# Editing a minibinder against a DUF1311 domain-containing protein

The target was a DUF1311 domain-containing protein from Sordariaceae: MPRHSSIFPGDTPSLEELERRYRAARHDLREETERRERLERLIERRSELVSNYLEEQKEWAKTRADTLRQMNPSYGSDEWVEFHKALALEAFIKRTIRALGPAMRSPPQ

The starting minibinder was: MKKKFKFSEEQIKEIEKEFENDKKQLAKLIKELKKLNEEDDEEKFEEIIEKMKKALDGIMFYMKVIFGLPPEKREELSKAIVDEIKEKIK

The predicted pose of the binder on its target:
């Protein structure tokens, strides 16, 4: 048996109703866009602040190692020990930067 | 040859205890930082970042303390430390 749907009377929204729906949708989109932009800035800032600190420490360790190397340190001397400490520290910081950057940008659990 | 980095057993235990606390603190602070959203102010971000720098300083100090280990052992431990921190913040 064919059915006349209940969609004819009152189912077609007026022009005024369509305009209200459009304005509401525009408002919602603006709000969501603003929230997303704030979140993106927060993620960028948290990653940047930690990364910049670690990069500064890496550069310090590299410069210290370069300075100590130029002293031509003999094996077992204080300068030899400090040179290898600086090399080990630089390597550790480099690994840390590579590991923590992605971890900080991932979603919270 | 003199050993510049020799520590007593008690000193080593205290250093290792602080190191373990620093790893836990770093992971905790990263989790807290990831939970911050647009409603939180800049002061909270700066506070957490400063605490993270302090924890990182402690970990980097420990890397200097273990210099006396063979190079392969230092590299192995370096990887293990970073991997542990990554797991704690998942």
């Amino acid at each position: 048996m064919p059915r006349h749907s209940s969609i004819f009377p009152g189912d077609t929204p007026s022009l005024e109703e369509l305009e209200r729906r459009y304005r509401a949708a525009r408002h919602d989109l603006r709000e969501e866009t603003e929230r997303r932009e704030r979140l993106e800035r927060l993620i960028e800032r948290r990653s940047e602040l930690v990364s910049n600190y670690l990069e500064e420490q890496k550069e310090w360790a590299k410069t210290r190692a370069d300075t100590l190397r130029q002293m031509n340190p003999s094996y077992g001397s204080d300068e030899w020990v400090e040179f290898h400490k600086a090399l080990a520290l630089e390597a550790f910081i480099k690994r840390t930067i590579r590991a923590l950057g992605p971890a900080m940008r991932s979603p919270p659990q | 040859m003199k050993k510049k980095f020799k520590f007593s057993e008690e000193q080593i235990k205290e250093i290792e205890k602080e190191f373990e606390n620093d790893k836990k603190q770093l992971a905790k602070l990263i989790k807290e930082l990831k939970k911050l959203n647009e409603e939180d102010d800049e002061e909270k971000f700066e506070e957490i970042i400063e605490k993270m720098k302090k924890a990182l300083d402690g970990i980097m100090f420990y890397m200097k303390v273990i210099f006396g280990l063979p190079p392969e052992k230092r590299e192995e431990l370096s990887k293990a430390i970073v991997d542990e921190i990554k797991e704690k913040i998942k």

Every structure and effect reported here was predicted by computer, not measured.

1. The first variant changed the binder's Met60 to Glu and Ser78 to Trp. Met60, in helix 2, had nestled among the target's Gln57, Leu89, Phe92 and Ile93, while Ser78, in helix 3, grazed Phe92 and Arg95. The variant was predicted to bind much more weakly, and the starting design remained the parent sequence. No reliable complex emerged. A charge in a largely hydrophobic patch or the bulky indole could have been responsible.

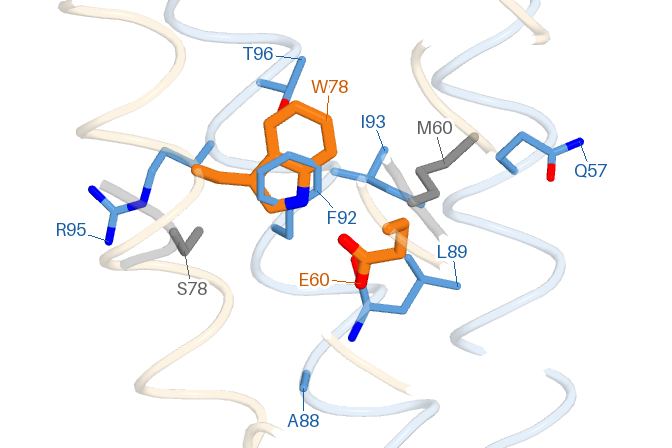
Met60 to Glu and Ser78 to Trp, overlaid on the earlier pose near target Gln57, Leu89, Phe92 and Arg95, with old side chains gray, new ones orange and target residues blue. Each close-up shows one of several predicted models, with close polar atoms joined by dashes; the text goes by what most predictions agree on, which may be fewer bonds.

2. Met63, which lay against the target's Phe92 from helix 2, was changed to Phe. This variant ranked far worse and was dropped. It could not be placed with confidence, so contacts offered no explanation. A rigid ring may have been hard to accommodate in this parent sequence.

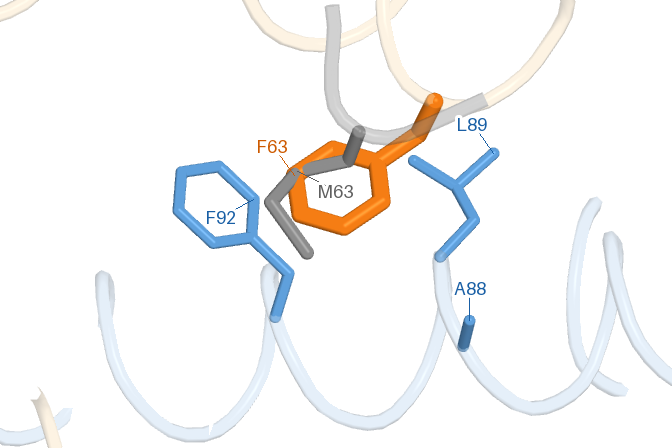
Met63 to Phe beside target Ala88, Leu89 and Phe92.

3. Ile89 to Val shortened a residue at the end of helix 3 that had only brushed the target's Ala103. The edit was expected to reduce affinity and was not kept. The binding geometry became uncertain, which so marginal a contact did not readily explain.

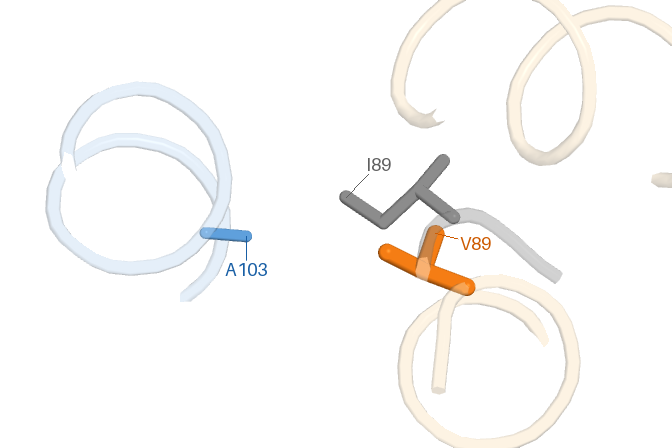
Ile89 to Val near target Ala103.

4. Lys2 to Ser was paired with Arg74 to Leu. Lys2, in the N-terminal loop, had no lasting partner, and Arg74, in helix 3, just reached the target's Ala88. The modelled interaction got stronger, and this variant became the parent sequence. Ser2 skimmed the target's Asp78, while Leu74 settled against His84 and Lys85. The binder repositioned, bringing its Ile30, Lys34 and Asn37 against the target's Leu100, Ala103 and Ile43, respectively, while its Leu33 and Phe67 gave up some contacts. Removing a positive charge near Lys85 plausibly helped, although this variant could not separate the two edits.

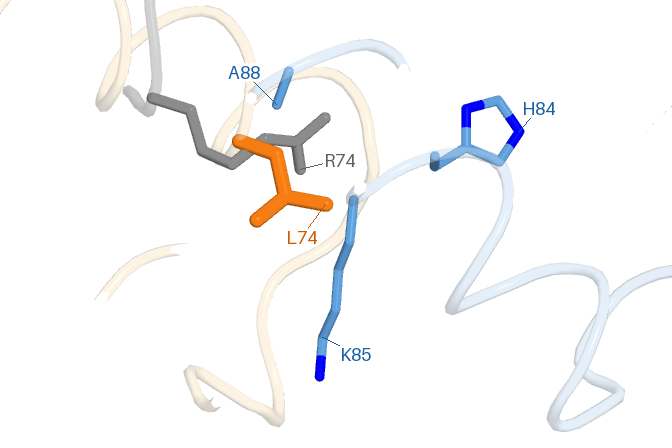
Arg74 to Leu beside target His84, Lys85 and Ala88.

5. The next edits were Ile66 to Gln and Leu74 to Ala. The backbone of Ile66, in the loop after helix 2, had hydrogen-bonded to the target's Lys85, and Leu74 had rested on His84 and Lys85. The variant ranked worse and was set aside. Gln66 held no consistent contact and Ala74 only grazed Ala88, although the binder's Met60 gained the target's Tyr53. Either edit could have loosened the hold around Lys85.

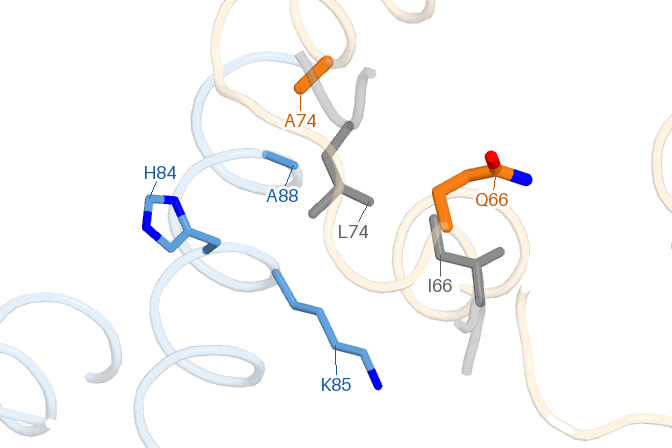
Ile66 to Gln and Leu74 to Ala near target His84, Lys85 and Ala88.

6. Met1 to Ser was combined with Ser78 to Trp. Met1 had no regular target partner, whereas Ser78 now sat against the target's Phe92 and hydrogen-bonded to its backbone. Predicted binding was much weaker, so both edits were discarded. No dependable pose was found. Both variants carrying Trp78 had fared badly, suggesting a space too tight for an indole, though neither tested it alone.

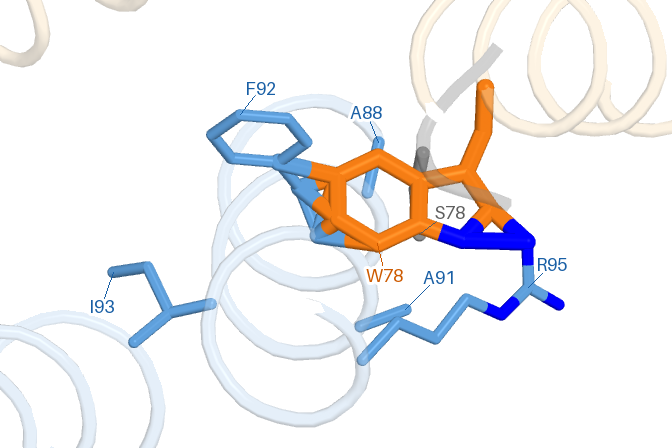
Ser78 to Trp near target Ala91, Phe92 and Arg95.

7. Ile59, in helix 2, leaned on the target's Phe92 and was changed to Met. The modelled interaction became far weaker, and Ile stayed. Met59 still reached Phe92, but the binder moved. Its Lys34 gained the target's Pro108, while the target's Lys85 lost backbone hydrogen bonds from Lys64 and Ile66 and its contact with Leu74. The compact, branched shape of Ile may have seated the helix in a way that a longer side chain could not.

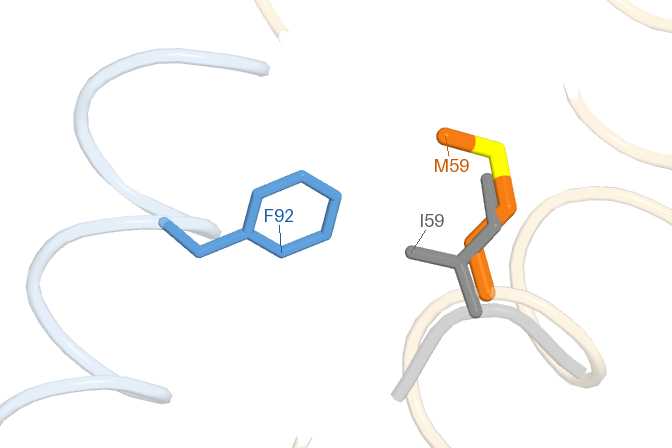
Ile59 to Met beside target Phe92.

8. Ile59 to Trp put a large aromatic at the same contact with the target's Phe92. The variant ranked far worse and was rejected. Its placement was unresolved, but together with the Met result, it suggested that shape mattered here beyond hydrophobicity alone.

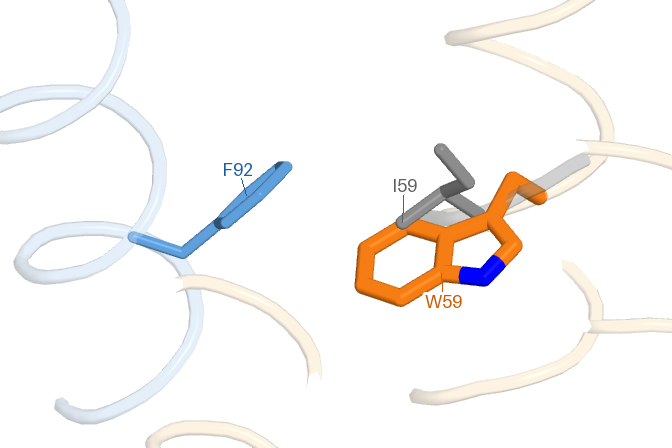
Ile59 to Trp beside target Phe92.

9. Met63 to Phe was tried again, now in a parent sequence where Met63 touched the target's Ala88, Leu89 and Phe92. The variant was predicted to bind more tightly and became the new parent sequence. Phe63 kept all three partners, while the binder's Leu36 lost the target's Arg46. The ring probably filled this hydrophobic patch more fully. Since the same edit had fared badly in the starting design, the repositioning that came with Ser2 and Leu74 may have made room for it.

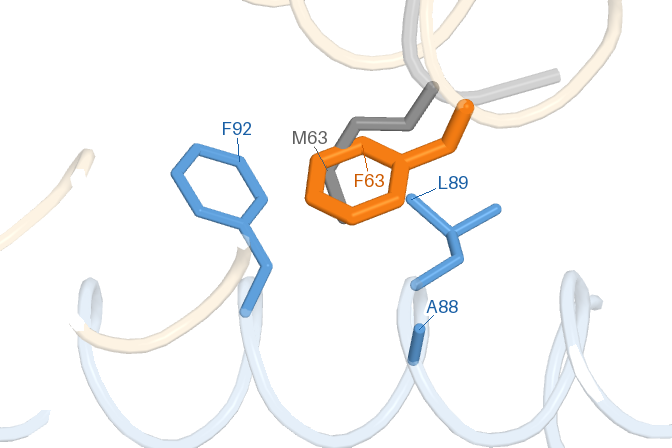
Met63 to Phe against target Ala88, Leu89 and Phe92.

10. Phe45 to Asp replaced a helix 2 ring that lay against the target's Arg46 and Leu49. This was expected to reduce affinity sharply, and Phe was retained. No credible arrangement was obtained. Although Asp could in principle pair with arginine, it probably could not replace the broad surface covering the Arg46 side chain and Leu49.

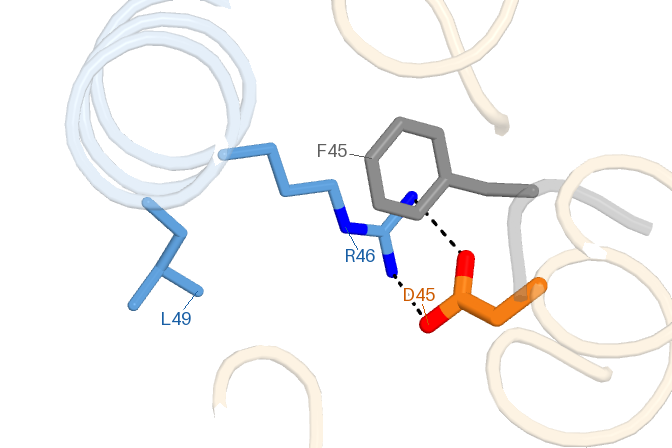
Phe45 to Asp near target Arg46 and Leu49.

11. Leu74 to Ala was tested alone, trimming the side chain that met the target's His84 and Lys85. It ranked far worse, leaving the parent sequence unchanged. The model no longer settled on a pose. A methyl group was presumably too short to reach the histidine ring and the hydrocarbon stem of the lysine.

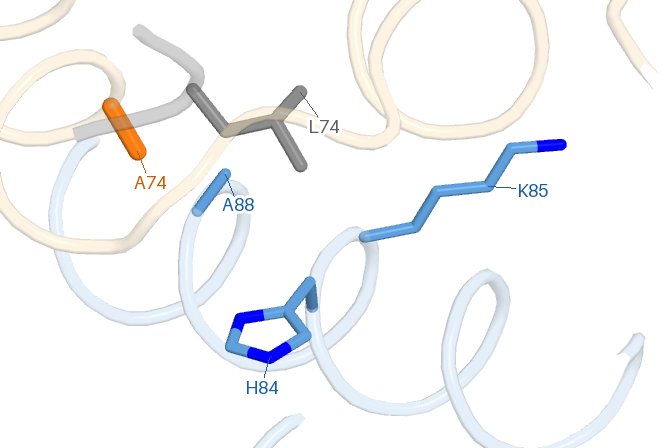
Leu74 to Ala near target His84, Lys85 and Ala88.

12. Asp57, which hydrogen-bonded to the target's Tyr53 from helix 2, was changed to Val. The modelled interaction weakened greatly, and the edit was dropped. Val57 made only glancing contact with Tyr53, the binder shifted, and its Glu38 left the target's Pro108. The Val side chain cannot accept a hydrogen bond and suits helices poorly, and either property may have mattered.

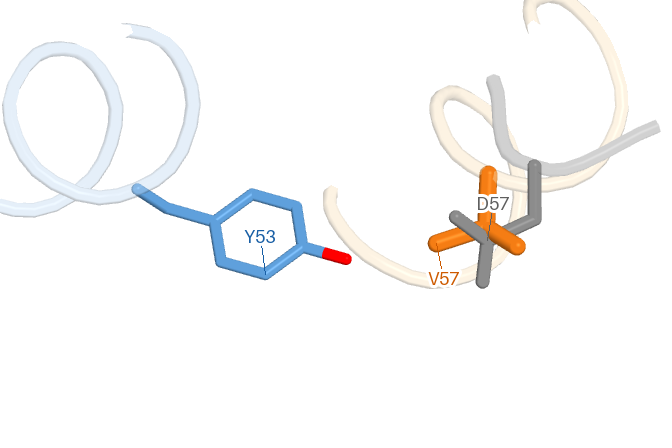
Asp57 to Val beside target Tyr53.

13. Leu33 to Ile was made together with Val65 to Thr. Leu33, in helix 1, rested on the target's Met104, and Val65, at the end of helix 2, brushed Lys85. The variant ranked about the same and was not adopted. Both new residues kept those contacts, though the binder's Glu38 lost the target's Pro108. Preserving side-chain size probably made the pair tolerable.

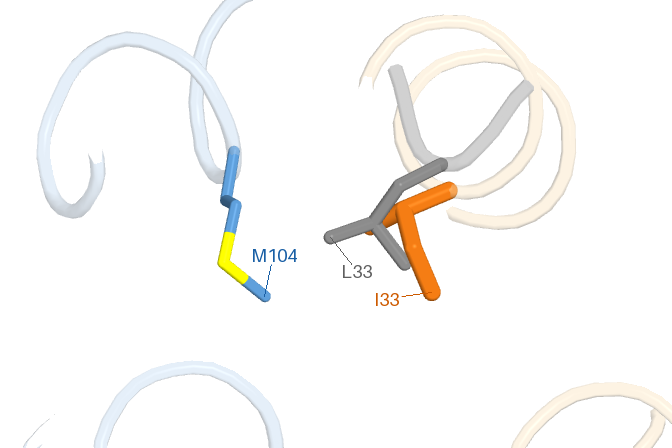
Leu33 to Ile beside target Met104.

14. Phe63 to Tyr added a hydroxyl to the ring lying among the target's Ala88, Leu89 and Phe92. Binding was predicted to be much weaker, so Phe stayed. Tyr63 kept the same neighbours, but farther away the binder's Asn37 lost a hydrogen bond to the target's Met104 backbone, and Glu38 lost Pro108. A polar group in this nonpolar patch may have been costly, although the local contacts did not show why.

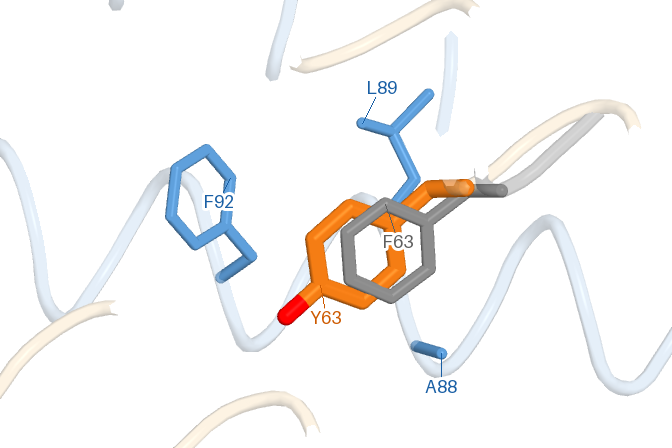
Phe63 to Tyr against target Ala88, Leu89 and Phe92.

15. Leu74 to Arg restored the original residue at the contact with the target's His84 and Lys85. The variant ranked far worse and was discarded. Its docking was uncertain, perhaps because of a positive charge near Lys85. With Ser2 still present, this reversal showed that Leu74 mattered in its own right in this parent sequence.

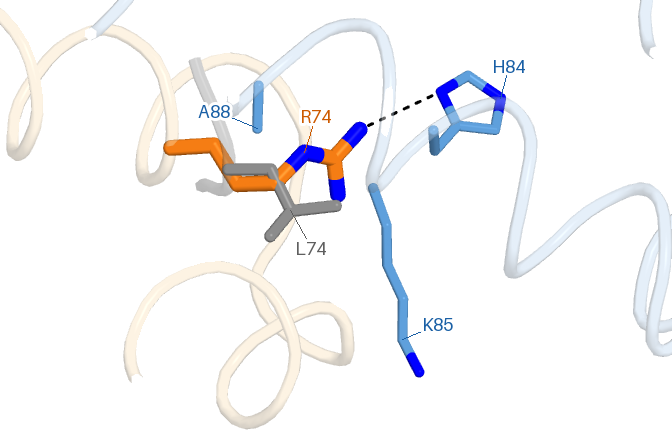
Leu74 to Arg near target His84, Lys85 and Ala88.

16. Lys34 to Phe was paired with Leu74 to Ile. Lys34, in helix 1, had touched the target's Ala103, and Leu74 had contacted His84 and Lys85. The pair was expected to lower affinity greatly and was not carried forward. No trustworthy complex formed. Ile branches closer to the backbone than Leu and may have fitted poorly, but the new ring at position 34 could equally have been responsible.

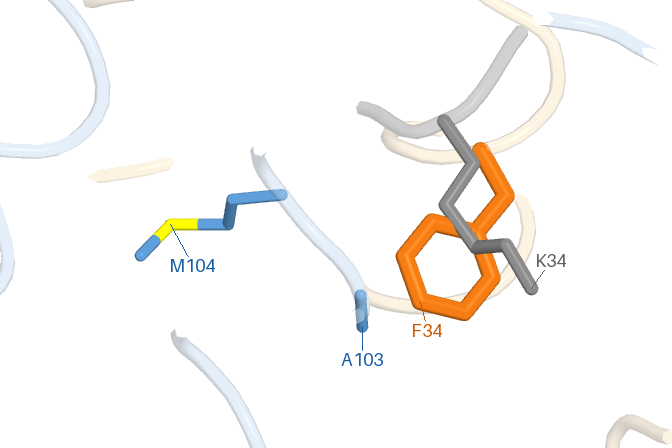
Lys34 to Phe, overlaid on the earlier pose near target Ala103 and Met104.

17. Phe63 to Leu came with Pro71 to Gly. Phe63 had covered the target's Ala88, Leu89 and Phe92, and Pro71, at the start of helix 3, had met Trp80 and His84. The modelled interaction got much weaker, and neither edit was kept. The binding mode was left undefined. Both edits removed nonpolar surface, and Gly may also have loosened the helix, so the cause could not be assigned.

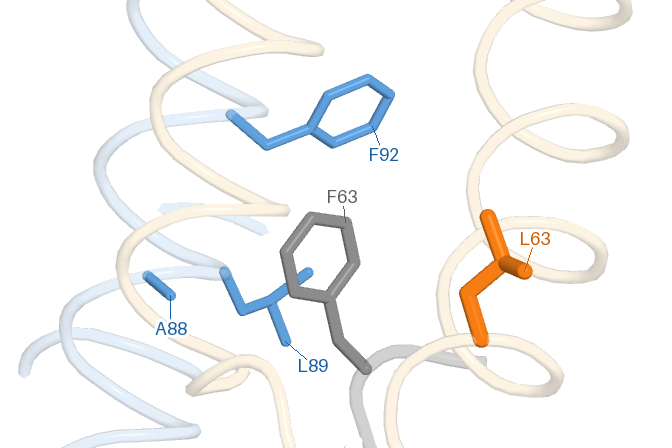
Phe63 to Leu, overlaid on the earlier pose near target Ala88, Leu89 and Phe92.

18. Ile59 to Trp and Phe63 to Tyr enlarged two residues that shared the target's Phe92, with Phe63 also touching Ala88 and Leu89. This variant ranked far worse and was rejected. It had no convincing pose. Each edit had been unfavorable alone, and combining them likely crowded the patch.

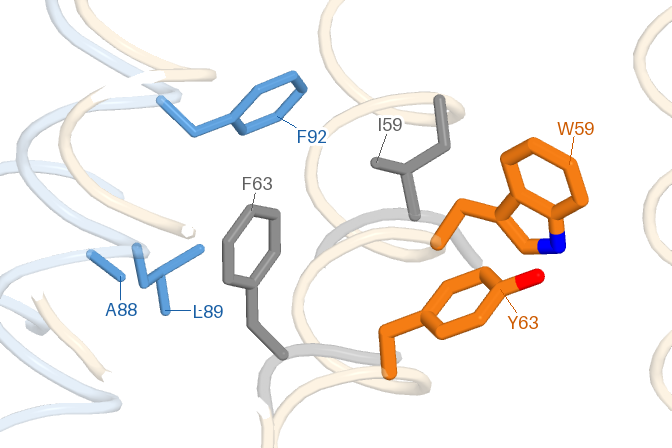
Ile59 to Trp and Phe63 to Tyr, overlaid on the earlier pose near target Ala88, Leu89 and Phe92.

19. Glu75 to Gln neutralized a helix 3 residue that formed a salt bridge with the target's Arg95. The edit was expected to enhance affinity and was adopted. Gln75 lightly touched Leu87, Ala88 and Ala91 instead. In helix 1, Ile30 gained the target's Met104, and Asn37 hydrogen-bonded to Arg46. An exposed salt bridge often contributes little, and a neutral amide may have sat more easily beside these nonpolar residues, though the distant gains had no obvious explanation.

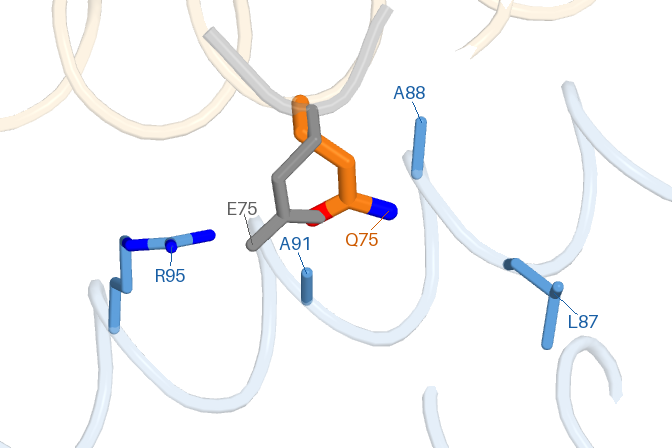
Glu75 to Gln near target Leu87, Ala88, Ala91 and Arg95.

The best design carried Lys2 to Ser, Met63 to Phe, Arg74 to Leu and Glu75 to Gln. It ranked far better than the start and had a confidently predicted interface.

Its sequence was: MSKKFKFSEEQIKEIEKEFENDKKQLAKLIKELKKLNEEDDEEKFEEIIEKMKKALDGIMFYFKVIFGLPPEKLQELSKAIVDEIKEKIK

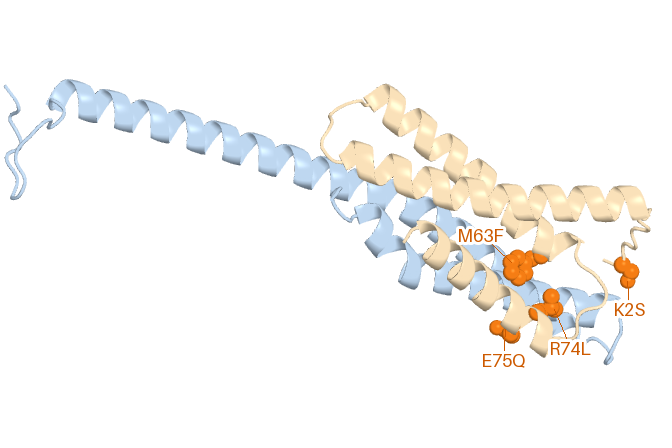
The final complex, with the target pale blue, the binder pale orange and side chains that differ from the start as orange spheres.

The predictions favored a closely fitted hydrophobic surface around the target's Leu89 and Phe92. The binder supplied it with a compact Ile59, with Met60 and, once Ser2 and Leu74 were present, with Phe63. Beside the target's His84 and Lys85, Leu74 was preferred to Ala or Arg, and a neutral Gln75 outranked the Glu that had paired with Arg95. Elsewhere, the models favored an aromatic Phe45 over the target's Arg46 and Leu49, and a hydrogen-bonding Asp57 at Tyr53.

The predictions argued against Met or Trp at binder position 59, Tyr at 63, Asp at 45 and Val at 57. Glu60 and Trp78 also looked unfavorable, although both were tested only alongside other edits.